# Residue substitutions in a minibinder against a Marinobacterium phosphohistidine phosphatase

Target phosphatase: MKILTLIRHAKSSWADPALADFERPLNHRGQRDLPGLVQRMQRQGPRPDQLHYSPALRTRLTAEPLKDAFNLHDDEALCSPTLYEADASALLDVLRRLPNSVNHTMLVGHNPGLLELVQQLCPEAPERLPTGTIIQLQLMISHWSALQCGCARKLWLDYPKLHRSARK

Starting minibinder, 74 residues: MELEEISRREWDRLEEDAIPLPMSEEELEELERYFEGEGALLRYWKYPIPDGFIYAFLFKDGRYKFYRAKRRKR

Backbone model:
């Protein structure tokens, strides 16, 4: 039995139109929301065996505090160029190659590919994944290579709007 | 319907806070005709924006294309 936790990067900045897309940082809201996202992910758990993330600045800035919070070693937190703006097929290719010793994978990526992936895997998929969303899936498979349409059930869905009135 | 192709970057900017809308069968048929020469559609998403709508289309060959449409005044 495998767990897949998918995270859409925190809210990014559009303030500087001269920046390449790859270089856009988090905006103030994304920066503000990120500590709570990390804390709630820690509380939910479990510790991932691997964290995969896109090399874009916004995904790296989202992934780094997750790596730190779970005390992941460098060989457990993997940045892959193929995840930048990946579609569901590219995401599935990465996931299907995971070793069976990995039981929980966390991935920080982009829409629309993340949403597409969730909608393929999970019959109860949400209609959208806002920035800063965490969706945790229980995969009804014994090998990552068997990852296929309809194999997941939703364990947890979290996003910043759920916590707008949170005082801490 | 008048569609303007937009970059992935512009779609990302507009979609980030949007709430998805359903498509009617009539709208879907119109869009499928619009894309006849592009290849088969696999999935699509529609979102409102202040002055109209934006769309993302995934074709069966794995390509995404992104569009904006203005609401008609009349």
């Amino acid at each position: 039995m495998k767990i897949l936790t998918l995270i859409r990067h925190a809210k990014s900045s559009w303030a500087d139109p001269a920046l390449a897309d790859f270089e856009r940082p988090l905006n103030h809201r994304g920066q503000r929301d990120l500590p709570g996202l990390v804390q709630r992910m820690q509380r939910q758990g479990p510790r991932p065996d691997q964290l995969h993330y896109s090399p874009a600045l916004r995904t790296r800035l989202t992934a780094e505090p997750l790596k730190d919070a779970f005390n992941l070693h460098d060989d457990e937190a993997l940045c892959s160029p193929t995840l930048y703006e990946a579609d569901a097929s590219a995401l599935l290719d990465v996931l299907r190659r995971l070793p069976n010793s990995v039981n929980h994978t966390m991935l920080v990526g982009h829409n629309p590919g993340l949403l597409e992936l969730v909608q393929q895997l999970c019959p109860e998929a949400p209609e959208r994944l806002p920035t800063g969303t965490i969706i945790q899936l229980q995969l009804m498979i014994s090998h990552w290579s068997a990852l296929q349409c309809g194999c997941a059930r939703k364990l947890w869905l979290d996003y910043p709007k759920l916590h707008r009135s949170a005082r801490k | 319907m008048e569609l303007e192709e937009i970059s992935r970057r512009e779609w990302d900017r507009l979609e980030e806070d949007a709430i998805p809308l359903p498509m009617s069968e009539e709208e879907l048929e119109e869009l499928e005709r619009y894309f006849e020469g592009e290849g088969a559609l696999l999935r699509y998403w529609k979102y409102p924006i202040p002055d109209g709508f934006i769309y993302a289309f995934l074709f069966k060959d794995g390509r995404y294309k992104f569009y904006r449409a203005k609401r008609r005044k009349r």

The binder's first helix lies against target loops carrying Lys11, Trp14 and Glu85, with target Asp21 and Arg24 nearby. Its strands cover a neighbouring part of the target, where nonpolar Pro112 and Leu115 adjoin acidic Asp87 and Glu116. All structures and binding effects described here come from computational prediction, and none is measured in a laboratory.

## Round 1

Binder arginine 13, a helix residue resting against target Trp14, is changed to leucine. Predicted affinity falls relative to the starting design. The variant has no reliable placement on the target, so its new contacts are unknown.

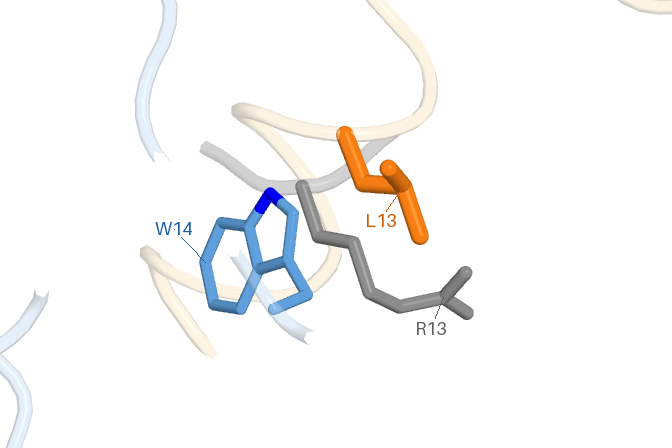
Arginine 13 to leucine beside target Trp14, with the old side chain gray, the new one orange and the target blue. Each close-up shows one of several predicted models, with close polar atoms joined by dashes; the discussion ignores those that don't recur across predictions.

## Round 2

The binder takes three substitutions: glutamate 15 to methionine, tyrosine 47 to alanine and leucine 58 to threonine. In the helix, Glu15 forms a salt bridge with target Arg8; on the strands, Tyr47 grazes target Leu115 and Leu58 lies against target Glu116. Computed binding goes down, and the binding geometry is uncertain. Removing the salt bridge may contribute, but the three effects cannot be separated.

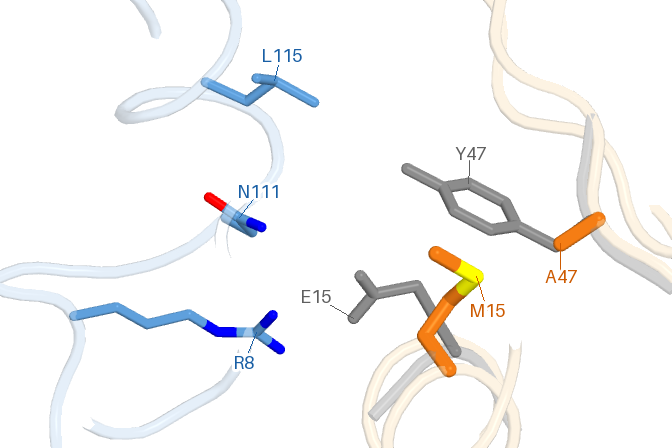
Glutamate 15 to methionine and tyrosine 47 to alanine, overlaid on the earlier pose, with target Arg8, Asn111 and Leu115.

## Round 3

On the binder's first strand, leucine 42, which only brushes target Glu116, is changed to phenylalanine. The predicted effect is negative. No dependable complex emerges, and so marginal an original contact does not explain the loss.

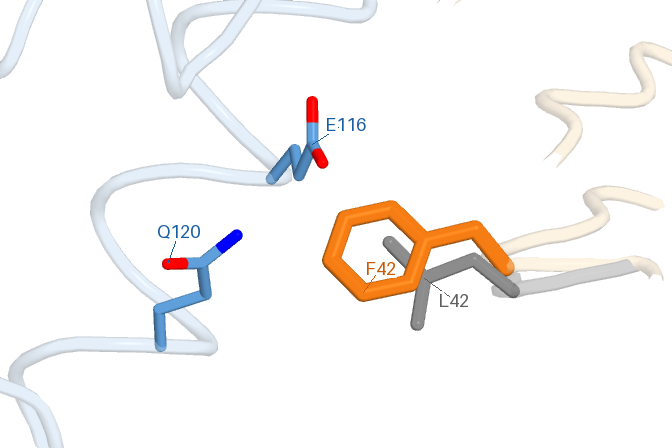
Leucine 42 to phenylalanine, overlaid on the earlier pose, with target Glu116 and Gln120.

## Round 4

The binder helix receives arginine 8 to serine, arginine 13 to lysine and aspartate 17 to histidine. Binder Arg8 contacts target Glu85 and hydrogen-bonds to the backbone of target Asn111, Arg13 meets target Trp14, and Asp17 forms a salt bridge with target Lys11. The set is predicted to impair binding and leaves the binder's position unresolved. Poorer charge pairing at positions 8 and 17 is one possible cause.

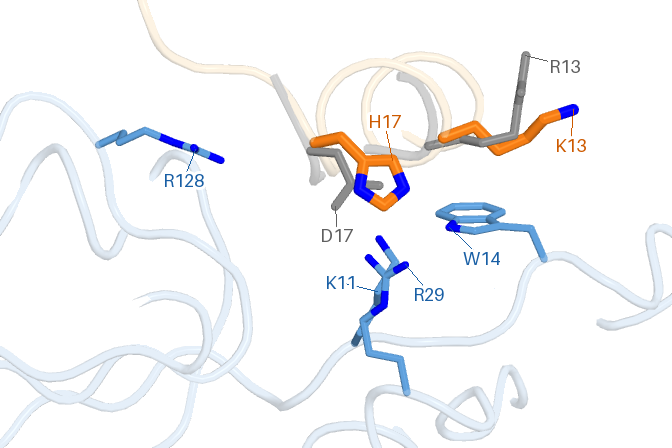
Aspartate 17 to histidine and arginine 13 to lysine, overlaid on the earlier pose, with target Lys11, Trp14, Arg29 and Arg128.

## Round 5

Binder arginine 13, the neighbour of target Trp14, is changed to tryptophan. Predicted affinity falls, with no trustworthy arrangement to inspect. Since neither leucine nor tryptophan can stand in, the target's aromatic ring may favor arginine's flat, positively charged tip over hydrophobic bulk.

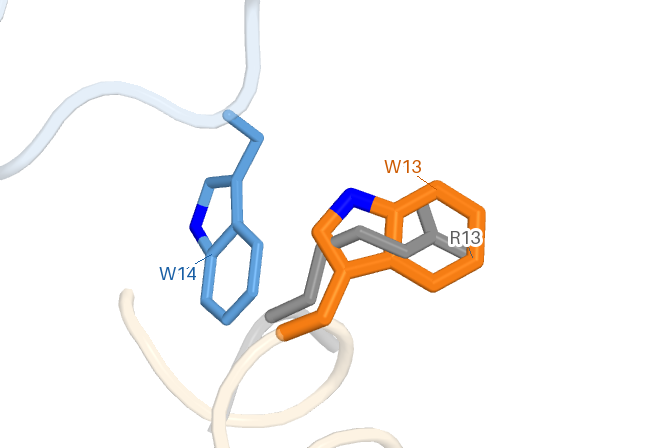
Arginine 13 to tryptophan beside target Trp14.

## Round 6

On the binder's third strand, phenylalanine 66, which sits against target Pro112, is changed to glutamine. Computed binding goes down. The new contacts cannot be assigned, but a polar amide probably covers proline's nonpolar ring less well than an aromatic face does.

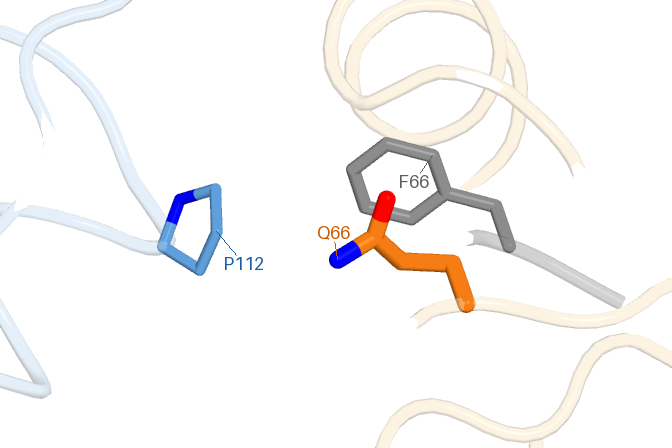
Phenylalanine 66 to glutamine beside target Pro112.

## Round 7

Binder arginine 8, which touches target Glu85 and the Asn111 backbone, is changed to glutamate. The substitution is predicted to impair binding. Although the resulting geometry is unreliable, glutamate would plausibly repel target Glu85, and it lacks arginine's hydrogen-bond donors.

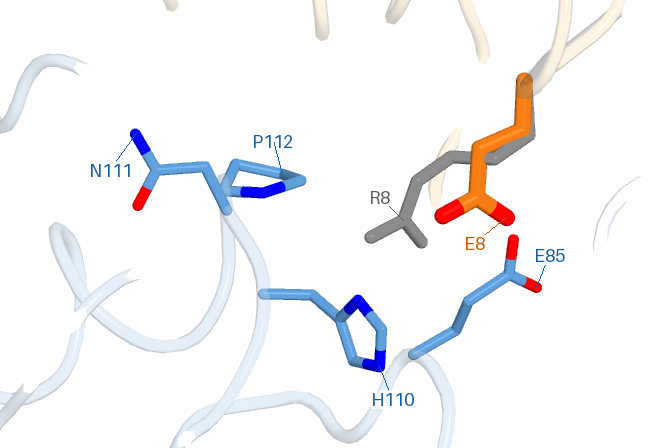
Arginine 8 to glutamate, overlaid on the earlier pose, with target Glu85, His110, Asn111 and Pro112.

## Round 8

Three binder helix positions change together: arginine 8 to leucine, arginine 13 to lysine and glutamate 15 to asparagine. The first originally contacts target Glu85 and Asn111, the second target Trp14, and the third target Arg8. The predicted effect is negative, so the starting sequence remains the best design so far. The variant cannot be placed with confidence; losing two charges that complement the target may be responsible.

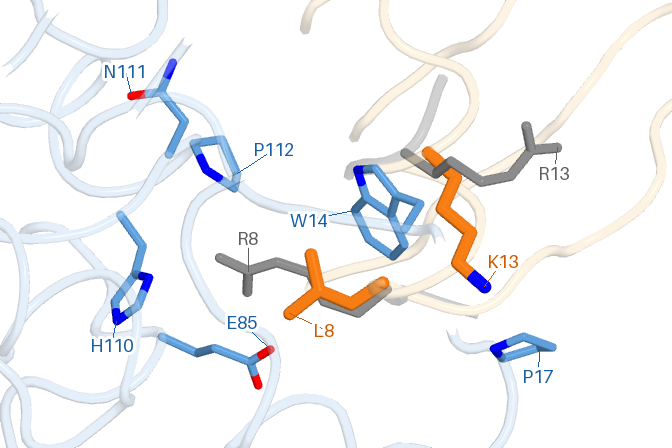
Arginine 8 to leucine and arginine 13 to lysine, overlaid on the earlier pose, with target residues including Trp14, Glu85 and Asn111.

## Round 9

On the binder's second strand, leucine 58, which lies against target Glu116, is changed to lysine. Predicted affinity rises sharply, and the variant becomes the best design so far.

Lys58 keeps that contact and adds salt bridges to target Asp87 and Glu116. Its hydrocarbon stem probably does leucine's job while its amine offsets the acidic pair. Elsewhere, binder Arg8 gains a salt bridge with target Glu85, and binder Arg43 shifts its packing from target Gln119 to Glu116.

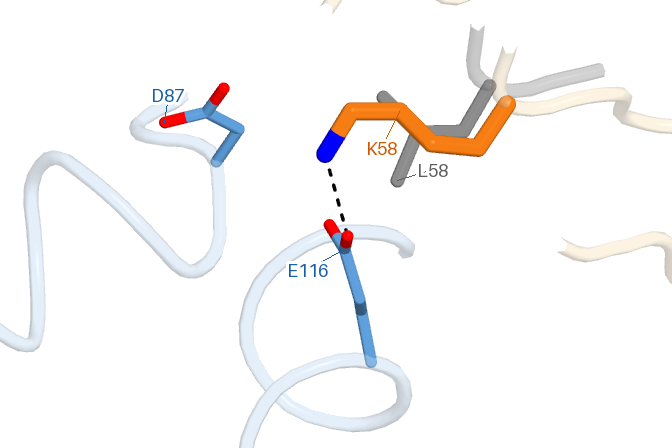
Leucine 58 to lysine with target Asp87 and Glu116.

## Round 10

Binder phenylalanine 57, a second-strand residue with no persistent target contact, is changed to leucine. Computed binding goes up, and the substitution is kept. Leu57 also makes no lasting contact, so the interface offers no explanation for the gain.

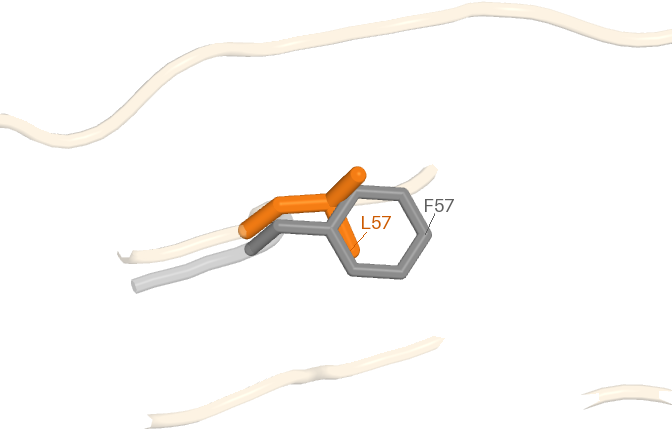
Phenylalanine 57 to leucine, with no target residue near enough to draw.

## Round 11

In the binder helix, aspartate 12 is changed to asparagine. Asp12 touches target Trp14 and sits near the like charges of target Asp21 and Glu85. Predicted affinity is essentially unchanged, and Asp12 stays. Asn12 preserves the Trp14 contact and removes the apparent repulsion, which seems insufficient in this sequence.

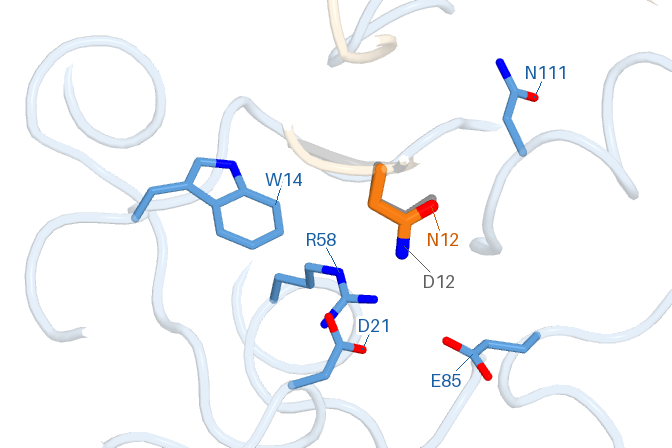
Aspartate 12 to asparagine with target Trp14, Asp21, Arg58, Glu85 and Asn111.

## Round 12

Binder lysine 58, which bridges target Asp87 and Glu116, is changed to glutamate. The predicted effect is strongly negative, and lysine is retained. No credible complex is obtained, but repulsion is the likely cause: beside these two acids, positive lysine fares best, neutral leucine less well, and reversing the charge is costly.

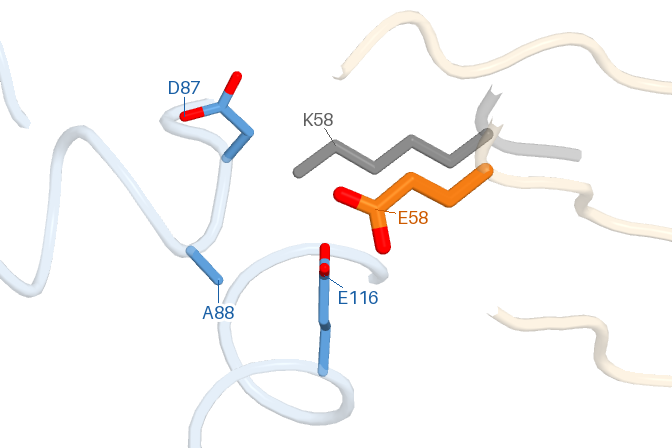
Lysine 58 to glutamate with target Asp87, Ala88 and Glu116.

## Round 13

The binder takes arginine 9 to glutamine, proline 48 to glutamate and arginine 63 to lysine. In the helix, Arg9 touches target Trp14 and hydrogen-bonds to the backbone of target Leu19, close to the positive target Arg24. The other two are strand residues without stable target contacts. Together the substitutions are predicted to improve binding, and all are carried forward.

Gln9 rests against target Trp14 and Asp21, while Glu48 and Lys63 remain uninvolved and binder Ile19 loses contact with target Arg128. Relief of repulsion from target Arg24 is plausible, although no substitution is tested alone.

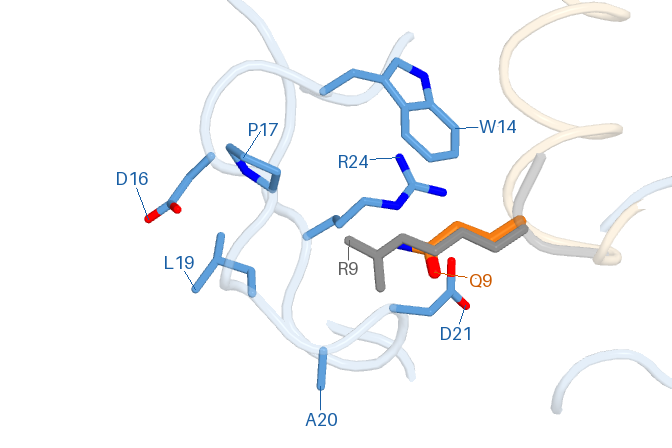
Arginine 9 to glutamine with target residues including Trp14, Leu19, Asp21 and Arg24.

## Round 14

Binder aspartate 12, still against target Trp14 and near Asp21 and Glu85, is changed to asparagine in the updated sequence. Predicted affinity rises, giving a new best design so far.

Asn12 keeps the Trp14 contact and hydrogen-bonds to target Asp21. Binder Gln9 gains hydrogen bonds to target Arg24 and the Asp21 backbone, and binder Trp11 meets target Asn111, although binder Glu16 loses a salt bridge with target Lys11. The contrast with round 11 suggests that Asn12 depends on the intervening substitutions, most plausibly Gln9, one helical turn away.

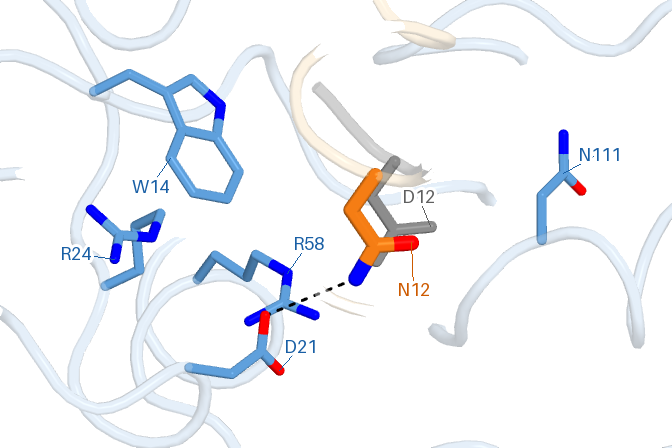
Aspartate 12 to asparagine with target Trp14, Asp21, Arg24, Arg58 and Asn111.

## Round 15

On the binder's third strand, tyrosine 64 is changed to proline. Tyr64 lies across target Asp87, Pro112, Gly113 and Glu116, hydrogen-bonding to the last. Computed binding goes down, and tyrosine stays.

Pro64 scarcely reaches target Pro112. Binder Lys58 loses its packing against target Asp87, binder Asp61 comes near that same acid, and binder Gln9 loses its new hydrogen bonds. The missing ring and hydroxyl probably explain the decline, and proline may also distort the strand.

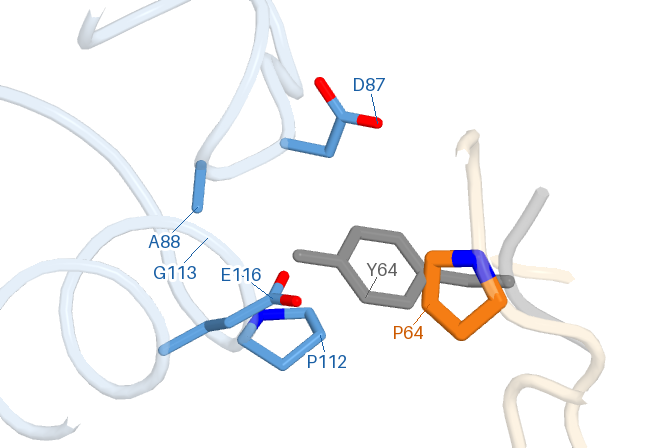
Tyrosine 64 to proline with target Asp87, Ala88, Pro112, Gly113 and Glu116.

## Final design and target preferences

The overall best design comes from round 14 and carries Gln9, Asn12, Glu48, Leu57, Lys58 and Lys63. Its predicted binding is far better than that of the starting design, and its interface is modelled with confidence.

Final sequence: MELEEISRQEWNRLEEDAIPLPMSEEELEELERYFEGEGALLRYWKYEIPDGFIYALKFKDGKYKFYRAKRRKR

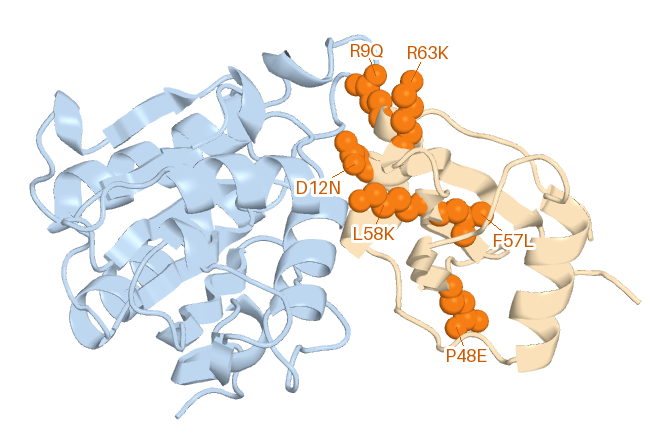
The final complex, with the target pale blue, the binder pale orange and side chains that differ from the start as orange spheres.

On the binder's strands, the predictions favor a long, positive side chain at position 58, facing target Asp87 and Glu116, and aromatic rings at 64 and 66 over target Pro112. Binder Arg43 and Trp45 also engage this patch but are never varied.

On the helix, they favor arginine at 8, beside target Glu85, and at 13, against target Trp14, with neutral amides together at 9 and 12 near target Asp21 and Arg24. Binder Glu15 and Asp17 pair with target Arg8 and Lys11, though support for keeping them comes only from combined substitutions. The predictions argue against acids at binder positions 8 and 58, hydrophobic replacements at 13, phenylalanine at 42, proline at 64 and glutamine at 66.